The target is 50S ribosomal protein L7/L12 from Phytoplasma.

Target sequence: MAENNKIEQIIQFLGDMKVKELQELVTKIQDSFGIEMENVSNVSGSTEDVNKEKNEQTEFKIIMTSAGQSRTAVIQYLVKNFGFSIGELISACQAENANLLIKENVNKEQAEEIKKQIENLGAQVKIE

Starting nanobody binder sequence: EVQLVESGGGLVQAGGSLRLSCVASGISIDNDIVAWYRQPPGNERDWVATIMDDETEYADSVKGRFTVSRDNAKNTLYLQMNSLEPEDTATYYCWDDDNQIWGQGTLVTVSS

Computed backbone of the complex, before any changes:
Amino acid sequence: MAENNKIEQIIQFLGDMKVKELQELVTKIQDSFGIEMENVSNVSGSTEDVNKEKNEQTEFKIIMTSAGQSRTAVIQYLVKNFGFSIGELISACQAENANLLIKENVNKEQAEEIKKQIENLGAQVKIE
Amino acid sequence: EVQLVESGGGLVQAGGSLRLSCVASGISIDNDIVAWYRQPPGNERDWVATIMDDETEYADSVKGRFTVSRDNAKNTLYLQMNSLEPEDTATYYCWDDDNQIWGQGTLVTVSS
């Protein structure tokens, strides 16, 4: 009789749904069951375009590639806000291609805000 | 010409003391981040001590034995080294981080 026909019924619903509705359904299913699904809050990341990519870039690294011309201000900021020692920073920044990892596992908005603050001091920063 | 010139190195017995000087010319080290590094024979150049404004920082291996200081009137960075050990044997370099320049180094040899 009705032995696990839930899957067939779900497939039937999917066949009747528009593409937009299917995308919302997938998101809600992933959220409800802890499967990889984007949640409900379609406004919470409206500037984050994770829907097109497999959401593989949701965490970012902030890397300083140059301390710039105002090195003291950059060094003071990094010591105060990220817990570096002065010796670590000056040693890491002596190489021309010194890629100093400032922070990782931040979302895109946080990474861009931190990048902007450091670049306002004269440094060069990239987000990966 | 812009340069940093270290002096005060030499041969000293273990347990002894030396005071190194780094005289800057062509630039002022006032308000710069300035530091001492050392390169033991056959090894990489290692950070030793830094002074930024009135704040000093030391590598763990020298903390409590070395003191960095600066005399802005003489445009000179100092490193007072006490309780020297044979492992402190190295060429010591002065570094001005703001100008990105090295001195030529001064050799310190600590004999047992």

All structures and outcomes here are computed predictions, with no experimental confirmation.

Would the binder mutations Glu55 to Phe, Asp97 to Phe and Gln100 to Glu disrupt binding to the target? No, they are predicted to enhance it. Glu55 had no steady contact, whereas Phe55 rests on the target's Val79 and Lys80. Phe97 gives up the aspartate's salt bridge and backbone hydrogen bond to target Arg71 but packs against Arg71, Ile75 and Ile90, while Glu100 takes over the salt bridge. Elsewhere, binder Asp53 pairs with target Lys80, and binder Tyr37 loses its hydrogen bonds to the target. The gain probably comes from covering more nonpolar surface while keeping the arginine paired, though no single mutation can be credited. This variant becomes the working design.

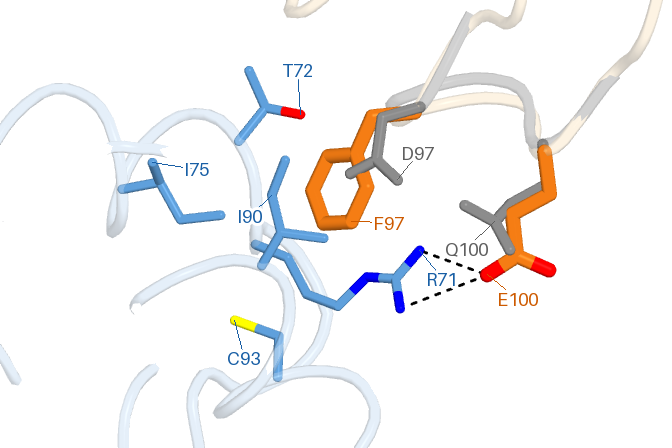
Asp97 to Phe and Gln100 to Glu near target Arg71, Ile75 and Ile90, with the old binder laid onto the new pose, old side chains gray, new ones orange and target residues blue. In every panel, a dashed line is a polar contact in that particular model; the text goes by what most predictions agree on, which may be fewer bonds.

Would you expect Asp32 to Glu, Phe55 to Ser and Phe97 to Leu to help this binder engage the target? No, they are predicted to hinder engagement severely. Ser55 loses the packing on target Val79 and Lys80, and Leu97 reaches target Arg71 and Ile90 but misses Ile75. Binder position 32 hardly touched the target, so the missing rings are the likelier cause.

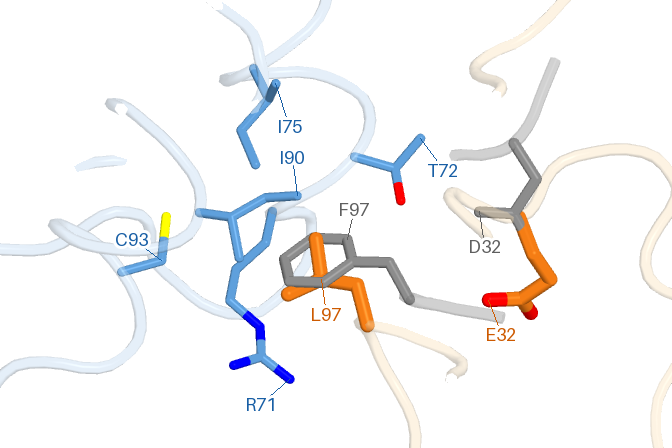
Phe97 to Leu and Asp32 to Glu near target Arg71, Thr72, Ile75 and Ile90.

Suppose the binder took on Asp32 to Ser, Glu57 to Ile and Phe97 to Asp. Would that be an upgrade for binding? No, a steep predicted downgrade, with no reliable placement on the target. Binder Glu57 had packed on target Ser85 and Ile86 and hydrogen-bonded to the backbone of Ile86 and Gly87. An isoleucine side chain cannot make those bonds, and losing the Phe97 ring may add to the cost.

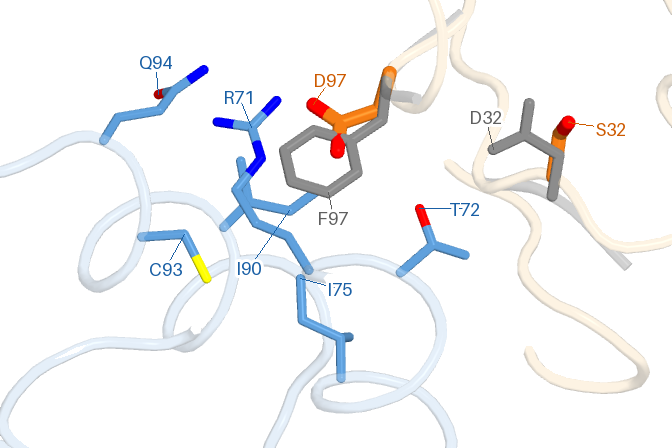
Phe97 to Asp and Asp32 to Ser, laid onto the earlier pose, near target Arg71, Thr72 and Ile90.

Is binding diminished in the binder variant with Asp53 to Tyr, Glu57 to Phe and Phe97 to Ile? Yes, predicted binding is greatly diminished, and the pose is uncertain. The acidic groups that held target Lys80 and the backbone of Ile86 and Gly87 are gone, and rings are presumably poor substitutes.

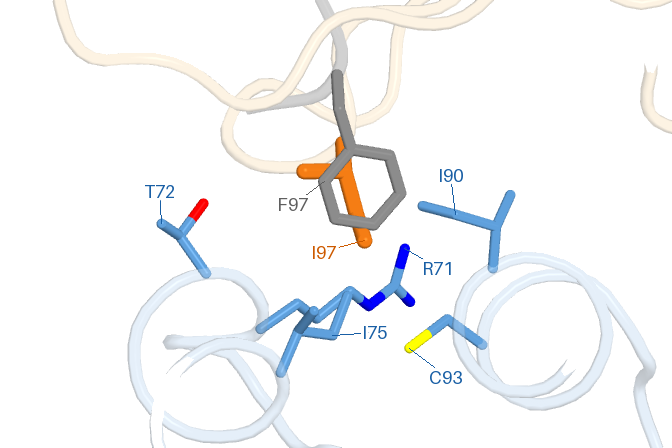
Phe97 to Ile beside target Arg71, Ile75 and Ile90.

Would Asp32 to Asn, Phe55 to Ala and Glu100 to Lys in the binder disrupt binding? Yes, modelled binding is badly disrupted. Ala55 leaves target Val79 and Lys80 and only grazes Ile86, while Asn32 stays marginal. Lys100 puts a positive charge beside target Arg71, probably turning attraction into repulsion.

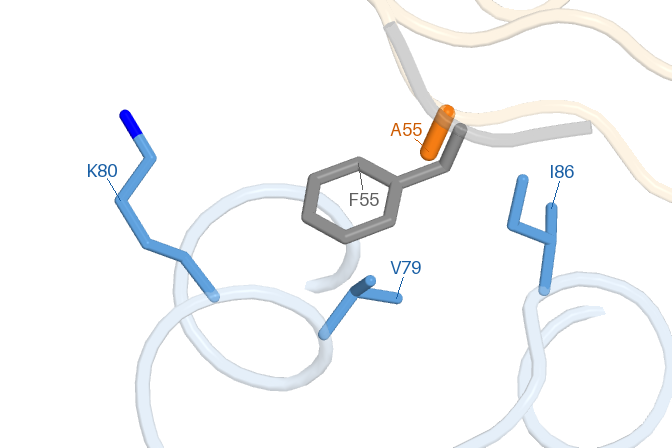
Phe55 to Ala beside target Val79, Lys80 and Ile86.

Would you expect Met52 to Gln, Asp53 to Trp and Glu57 to Trp to help the binder engage? No, computed engagement falls sharply, and no dependable pose emerges. Binder Met52 lay against target Ile75, Gln76, Val79 and Ile86, a mostly nonpolar patch that may suit glutamine poorly. The bulky tryptophans also replace the acidic partners of target Lys80 and the nearby backbone.

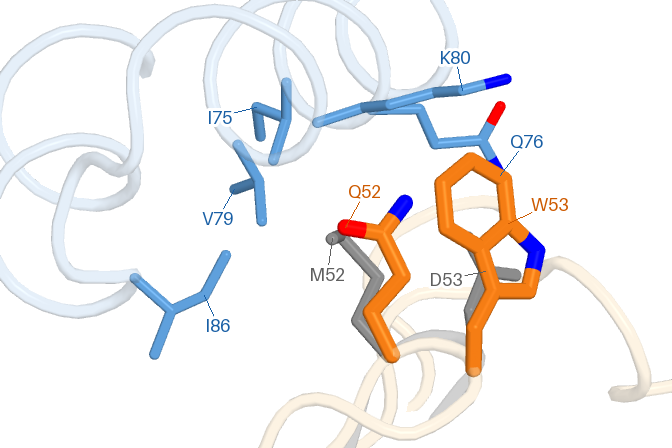
Met52 to Gln and Asp53 to Trp near target Ile75, Gln76, Val79 and Lys80.

Suppose the binder carried Asp30 to Glu, Val34 to Leu and Thr50 to Tyr. Would that be an upgrade? Yes, a predicted upgrade. Thr50 touched only target Ile86, whereas Tyr50 spreads across Ile86, Gly87 and Ile90. Glycine has no side chain, which can leave room for a ring to lie close to a helix. Binder positions 30 and 34 make no steady contact before or after, so Tyr50 is a plausible explanation, although this trial does not isolate it. All three mutations enter the working design.

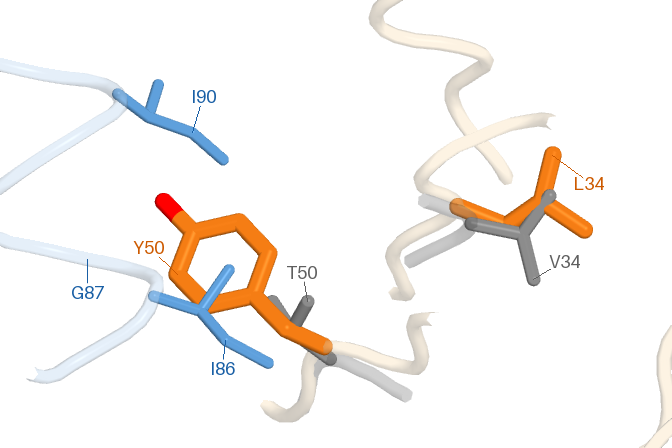
Thr50 to Tyr and Val34 to Leu, shown with target Ile86, Gly87 and Ile90.

Is binding diminished when the binder has Ile33 to Thr, Phe55 to Asp and Glu57 to Tyr? Yes, heavily so in the prediction, which cannot place the binder with confidence. Ile33 had packed on target Thr72 and Ile75, and Phe55 on target Val79 and Lys80. Smaller, more polar replacements likely cover these surfaces poorly, and Tyr57 lacks the carboxylate that met the target's backbone.

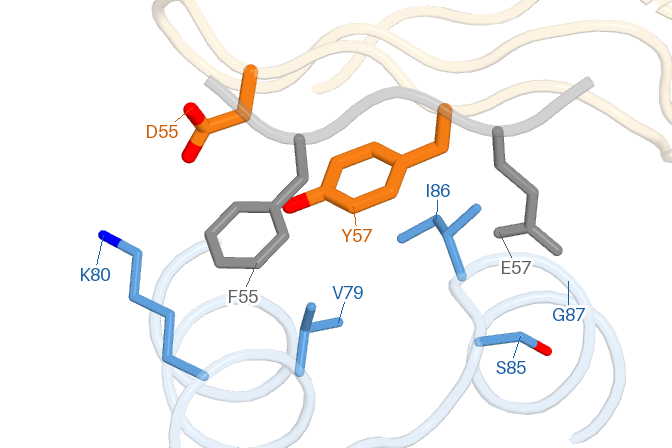
Glu57 to Tyr and Phe55 to Asp near target Val79, Lys80, Ile86 and Gly87.

Would the binder mutations Ile33 to Leu, Glu57 to Leu and Glu100 to Tyr disrupt binding? Yes, severe disruption is predicted, without a trustworthy pose. Leu33 stays nonpolar, but the other mutations remove the acids that bonded to the target's backbone and Arg71. Extra hydrophobic bulk apparently does not compensate.

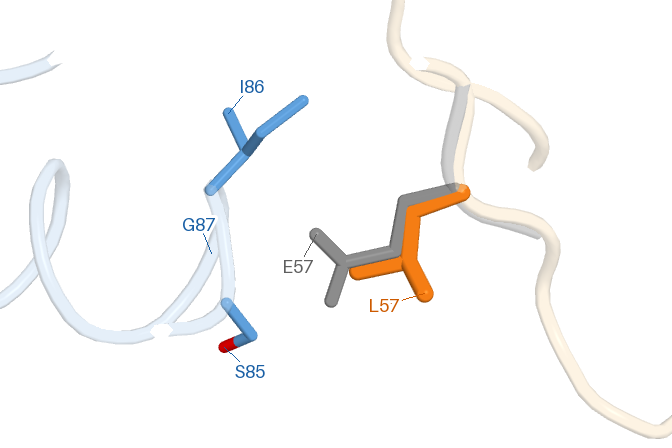
Glu57 to Leu, laid onto the earlier pose, beside target Ser85, Ile86 and Gly87.

Would you expect Asp53 to Gln, Phe97 to Ala and Asp98 to Ile to help this binder? No, they are predicted to hinder engagement, though not drastically. Gln53 hydrogen-bonds to target Lys80 in place of the salt bridge. Ala97 makes a backbone hydrogen bond to target Arg71 but loses the ring's packing, and Ile98 merely brushes target Thr72, to which Asp98 had hydrogen-bonded. The new hydrogen bonds may cushion these losses.

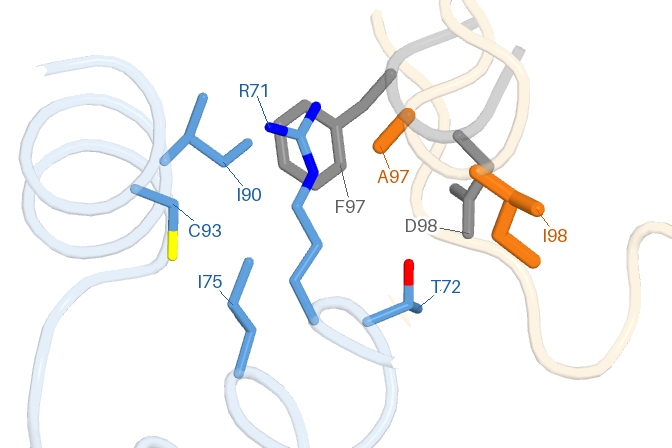
Phe97 to Ala and Asp98 to Ile near target Arg71, Thr72, Ile75 and Ile90.

Suppose Met52 to Ile, Glu57 to Lys and Phe97 to Ile were swapped into the binder. Would that be an upgrade? No, a large computed downgrade that leaves the pose unresolved. Lysine's charged amine cannot accept hydrogen bonds from the target's backbone, and branched isoleucines may fit around target Ile75 less well than a flexible methionine and a flat ring.

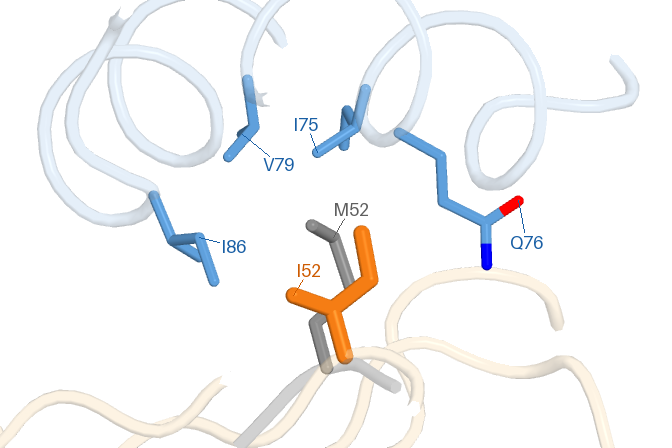
Met52 to Ile beside target Ile75, Gln76, Val79 and Ile86.

Is binding diminished in the binder carrying Glu57 to Gly, Phe97 to Leu and Glu100 to Ile? Yes, it is expected to be far weaker, and no convincing complex appears. Gly57 has no side chain to offer target Ser85, Ile86 and Gly87, while target Arg71 loses both its neighbouring ring and its charge partner. Any of these could contribute.

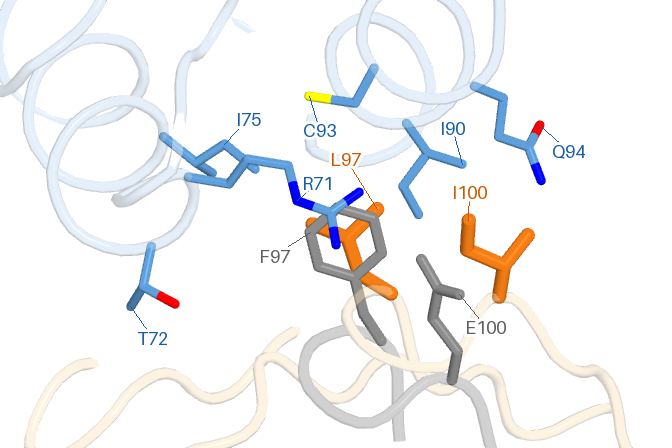
Phe97 to Leu and Glu100 to Ile near target Arg71, Ile75 and Ile90.

Would Phe55 to Pro, Glu57 to Phe and Glu100 to Lys in the binder disrupt binding? Yes, predicted binding suffers greatly, and the binder's position is in doubt. Proline removes the aromatic cover from target Val79 and may distort the binder's loop. Phe57 cannot reproduce the glutamate's hydrogen bonds, and Lys100 would likely repel target Arg71.

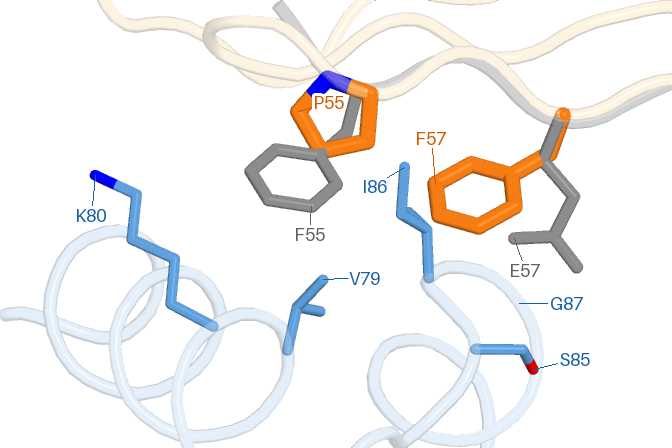
Glu57 to Phe and Phe55 to Pro, laid onto the earlier pose, near target Val79, Lys80, Ser85 and Ile86.

Would you expect Phe55 to Val, Phe97 to Arg and Asp98 to Ser to help the binder engage? No, modelled engagement is much poorer. Val55 packs on target Ile86 instead of Val79 and Lys80, and Arg97 trades the ring's packing for a like charge near target Arg71. Ser98 keeps a hydrogen bond to target Thr72, so it seems the least likely cause.

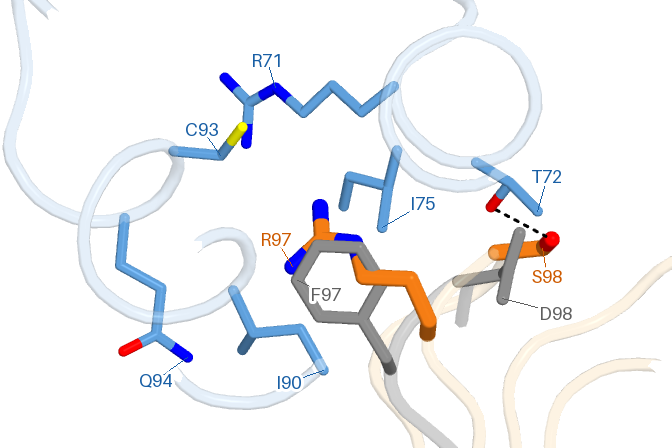
Phe97 to Arg and Asp98 to Ser near target Arg71, Thr72 and Ile90.

Suppose the binder had Ile33 to Ser, Phe55 to Trp and Glu57 to Lys. Would that be an upgrade? No, a major predicted downgrade, with no settled pose. Trp55 remains aromatic, but Ser33 offers little to target Ile75, and Lys57 reverses the charge facing the target's backbone. Those changes could mask whatever the tryptophan does.

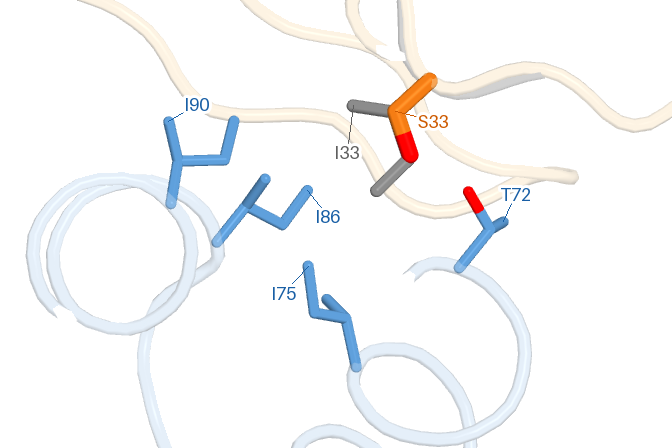
Ile33 to Ser, laid onto the earlier pose, near target Thr72 and Ile75.

Is binding diminished in the binder variant with Ile33 to Asn, Met52 to Thr and Asp53 to Trp? Yes, computed binding drops steeply, and the contacts cannot be read reliably. The original side chains lined the target's helical surface from Thr72 to Lys80. Binder Glu57 and Phe97 are untouched in this trial, which suggests they need that support.

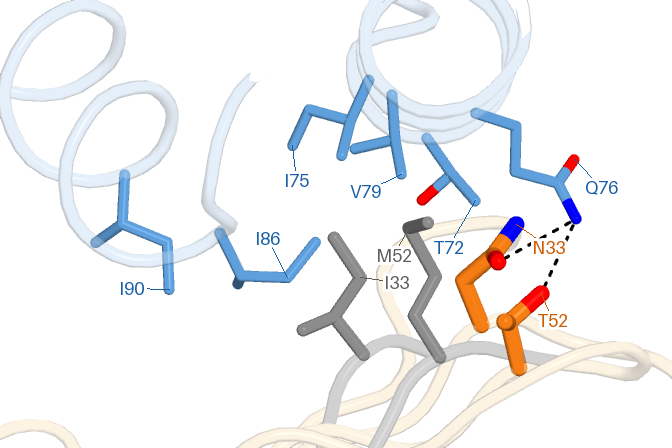
Ile33 to Asn and Met52 to Thr near target Thr72, Ile75, Gln76 and Val79.

Would the binder mutations Tyr50 to Pro, Glu57 to Leu and Phe97 to Trp disrupt binding? Yes, the predicted disruption is large, and no credible pose remains. Target Ile86 and Gly87 lose both the tyrosine ring and the glutamate's hydrogen bonds. Proline may also strain the binder's fold, so Trp97 cannot be judged separately.

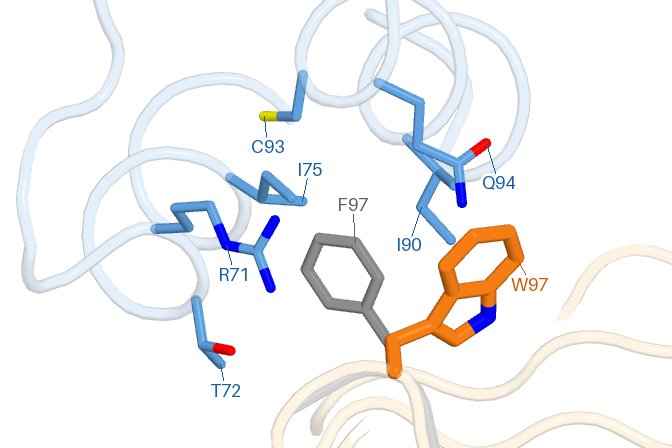
Phe97 to Trp, laid onto the earlier pose, beside target Arg71, Ile75 and Ile90.

Would you expect Tyr50 to Trp, Phe55 to Glu and Phe97 to Tyr to help this binder engage? No, they are predicted to hinder it greatly. Trp50 covers the same target residues as tyrosine. Glu55 keeps target Val79 but loses Lys80, despite their opposite charges, and Tyr97 keeps target Ile75 and Ile90 but loses Arg71. Binder Trp95 also leaves Ile90 as binder Ile33 reaches it. These modest shifts do not fully explain so large a drop.

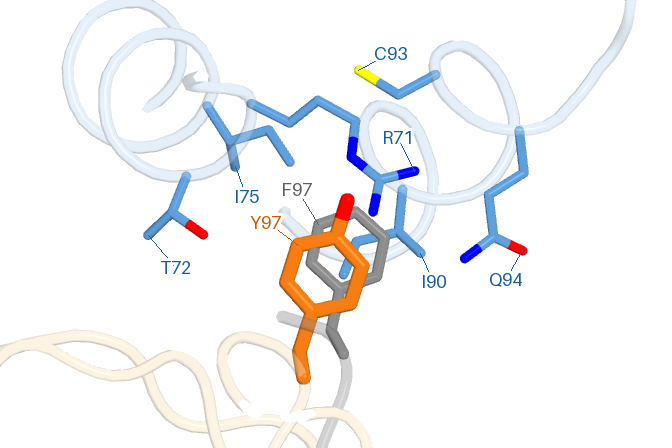
Phe97 to Tyr beside target Arg71, Ile75 and Ile90.

Suppose the binder received Tyr50 to Thr, Phe55 to Gly and Phe97 to Asp. Would that be an upgrade? No, a severe modelled downgrade, with the binder's placement unclear. Removing these rings probably uncovers much of the target's nonpolar surface around Ile75, Val79 and Ile90.

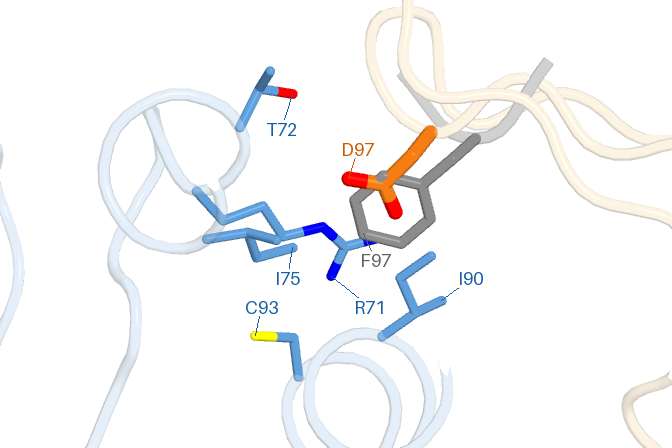
Phe97 to Asp beside target Arg71, Ile75 and Ile90.

The best design overall is the working design with Asp30 to Glu, Val34 to Leu, Thr50 to Tyr, Glu55 to Phe, Asp97 to Phe and Gln100 to Glu. It is predicted to bind far better than the starting binder, with moderate confidence in the interface.

Final binder sequence: EVQLVESGGGLVQAGGSLRLSCVASGISIENDILAWYRQPPGNERDWVAYIMDDFTEYADSVKGRFTVSRDNAKNTLYLQMNSLEPEDTATYYCWDFDNEIWGQGTLVTVSS

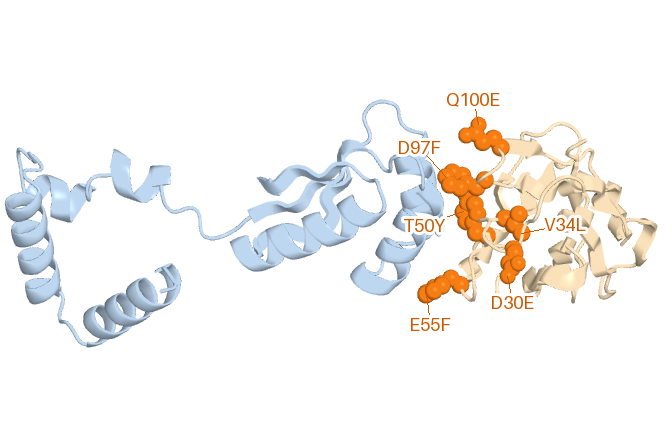
The whole final complex, with the target pale blue, the binder pale orange and side chains that differ from the start as orange spheres.

What does this target want from a binder? The predictions favor nonpolar cover for its helices: binder Tyr50 over target Ile86, Gly87 and Ile90, binder Phe55 over target Val79 and Lys80, and binder Phe97 against target Arg71, Ile75 and Ile90. The binder's Ile33, Met52 and Trp95 complete this packing.

Around it they favor acidic side chains: binder Glu57 at the backbone of target Ile86 and Gly87, and binder Asp53, Asp98 and Glu100 at target Lys80, Thr72 and Arg71, respectively. They disfavor replacing binder Glu57, placing positive charge near target Arg71, and making the packing residues small or polar, and even other aromatics are not assured substitutes. Because the mutations came in groups, each position's preference remains an inference.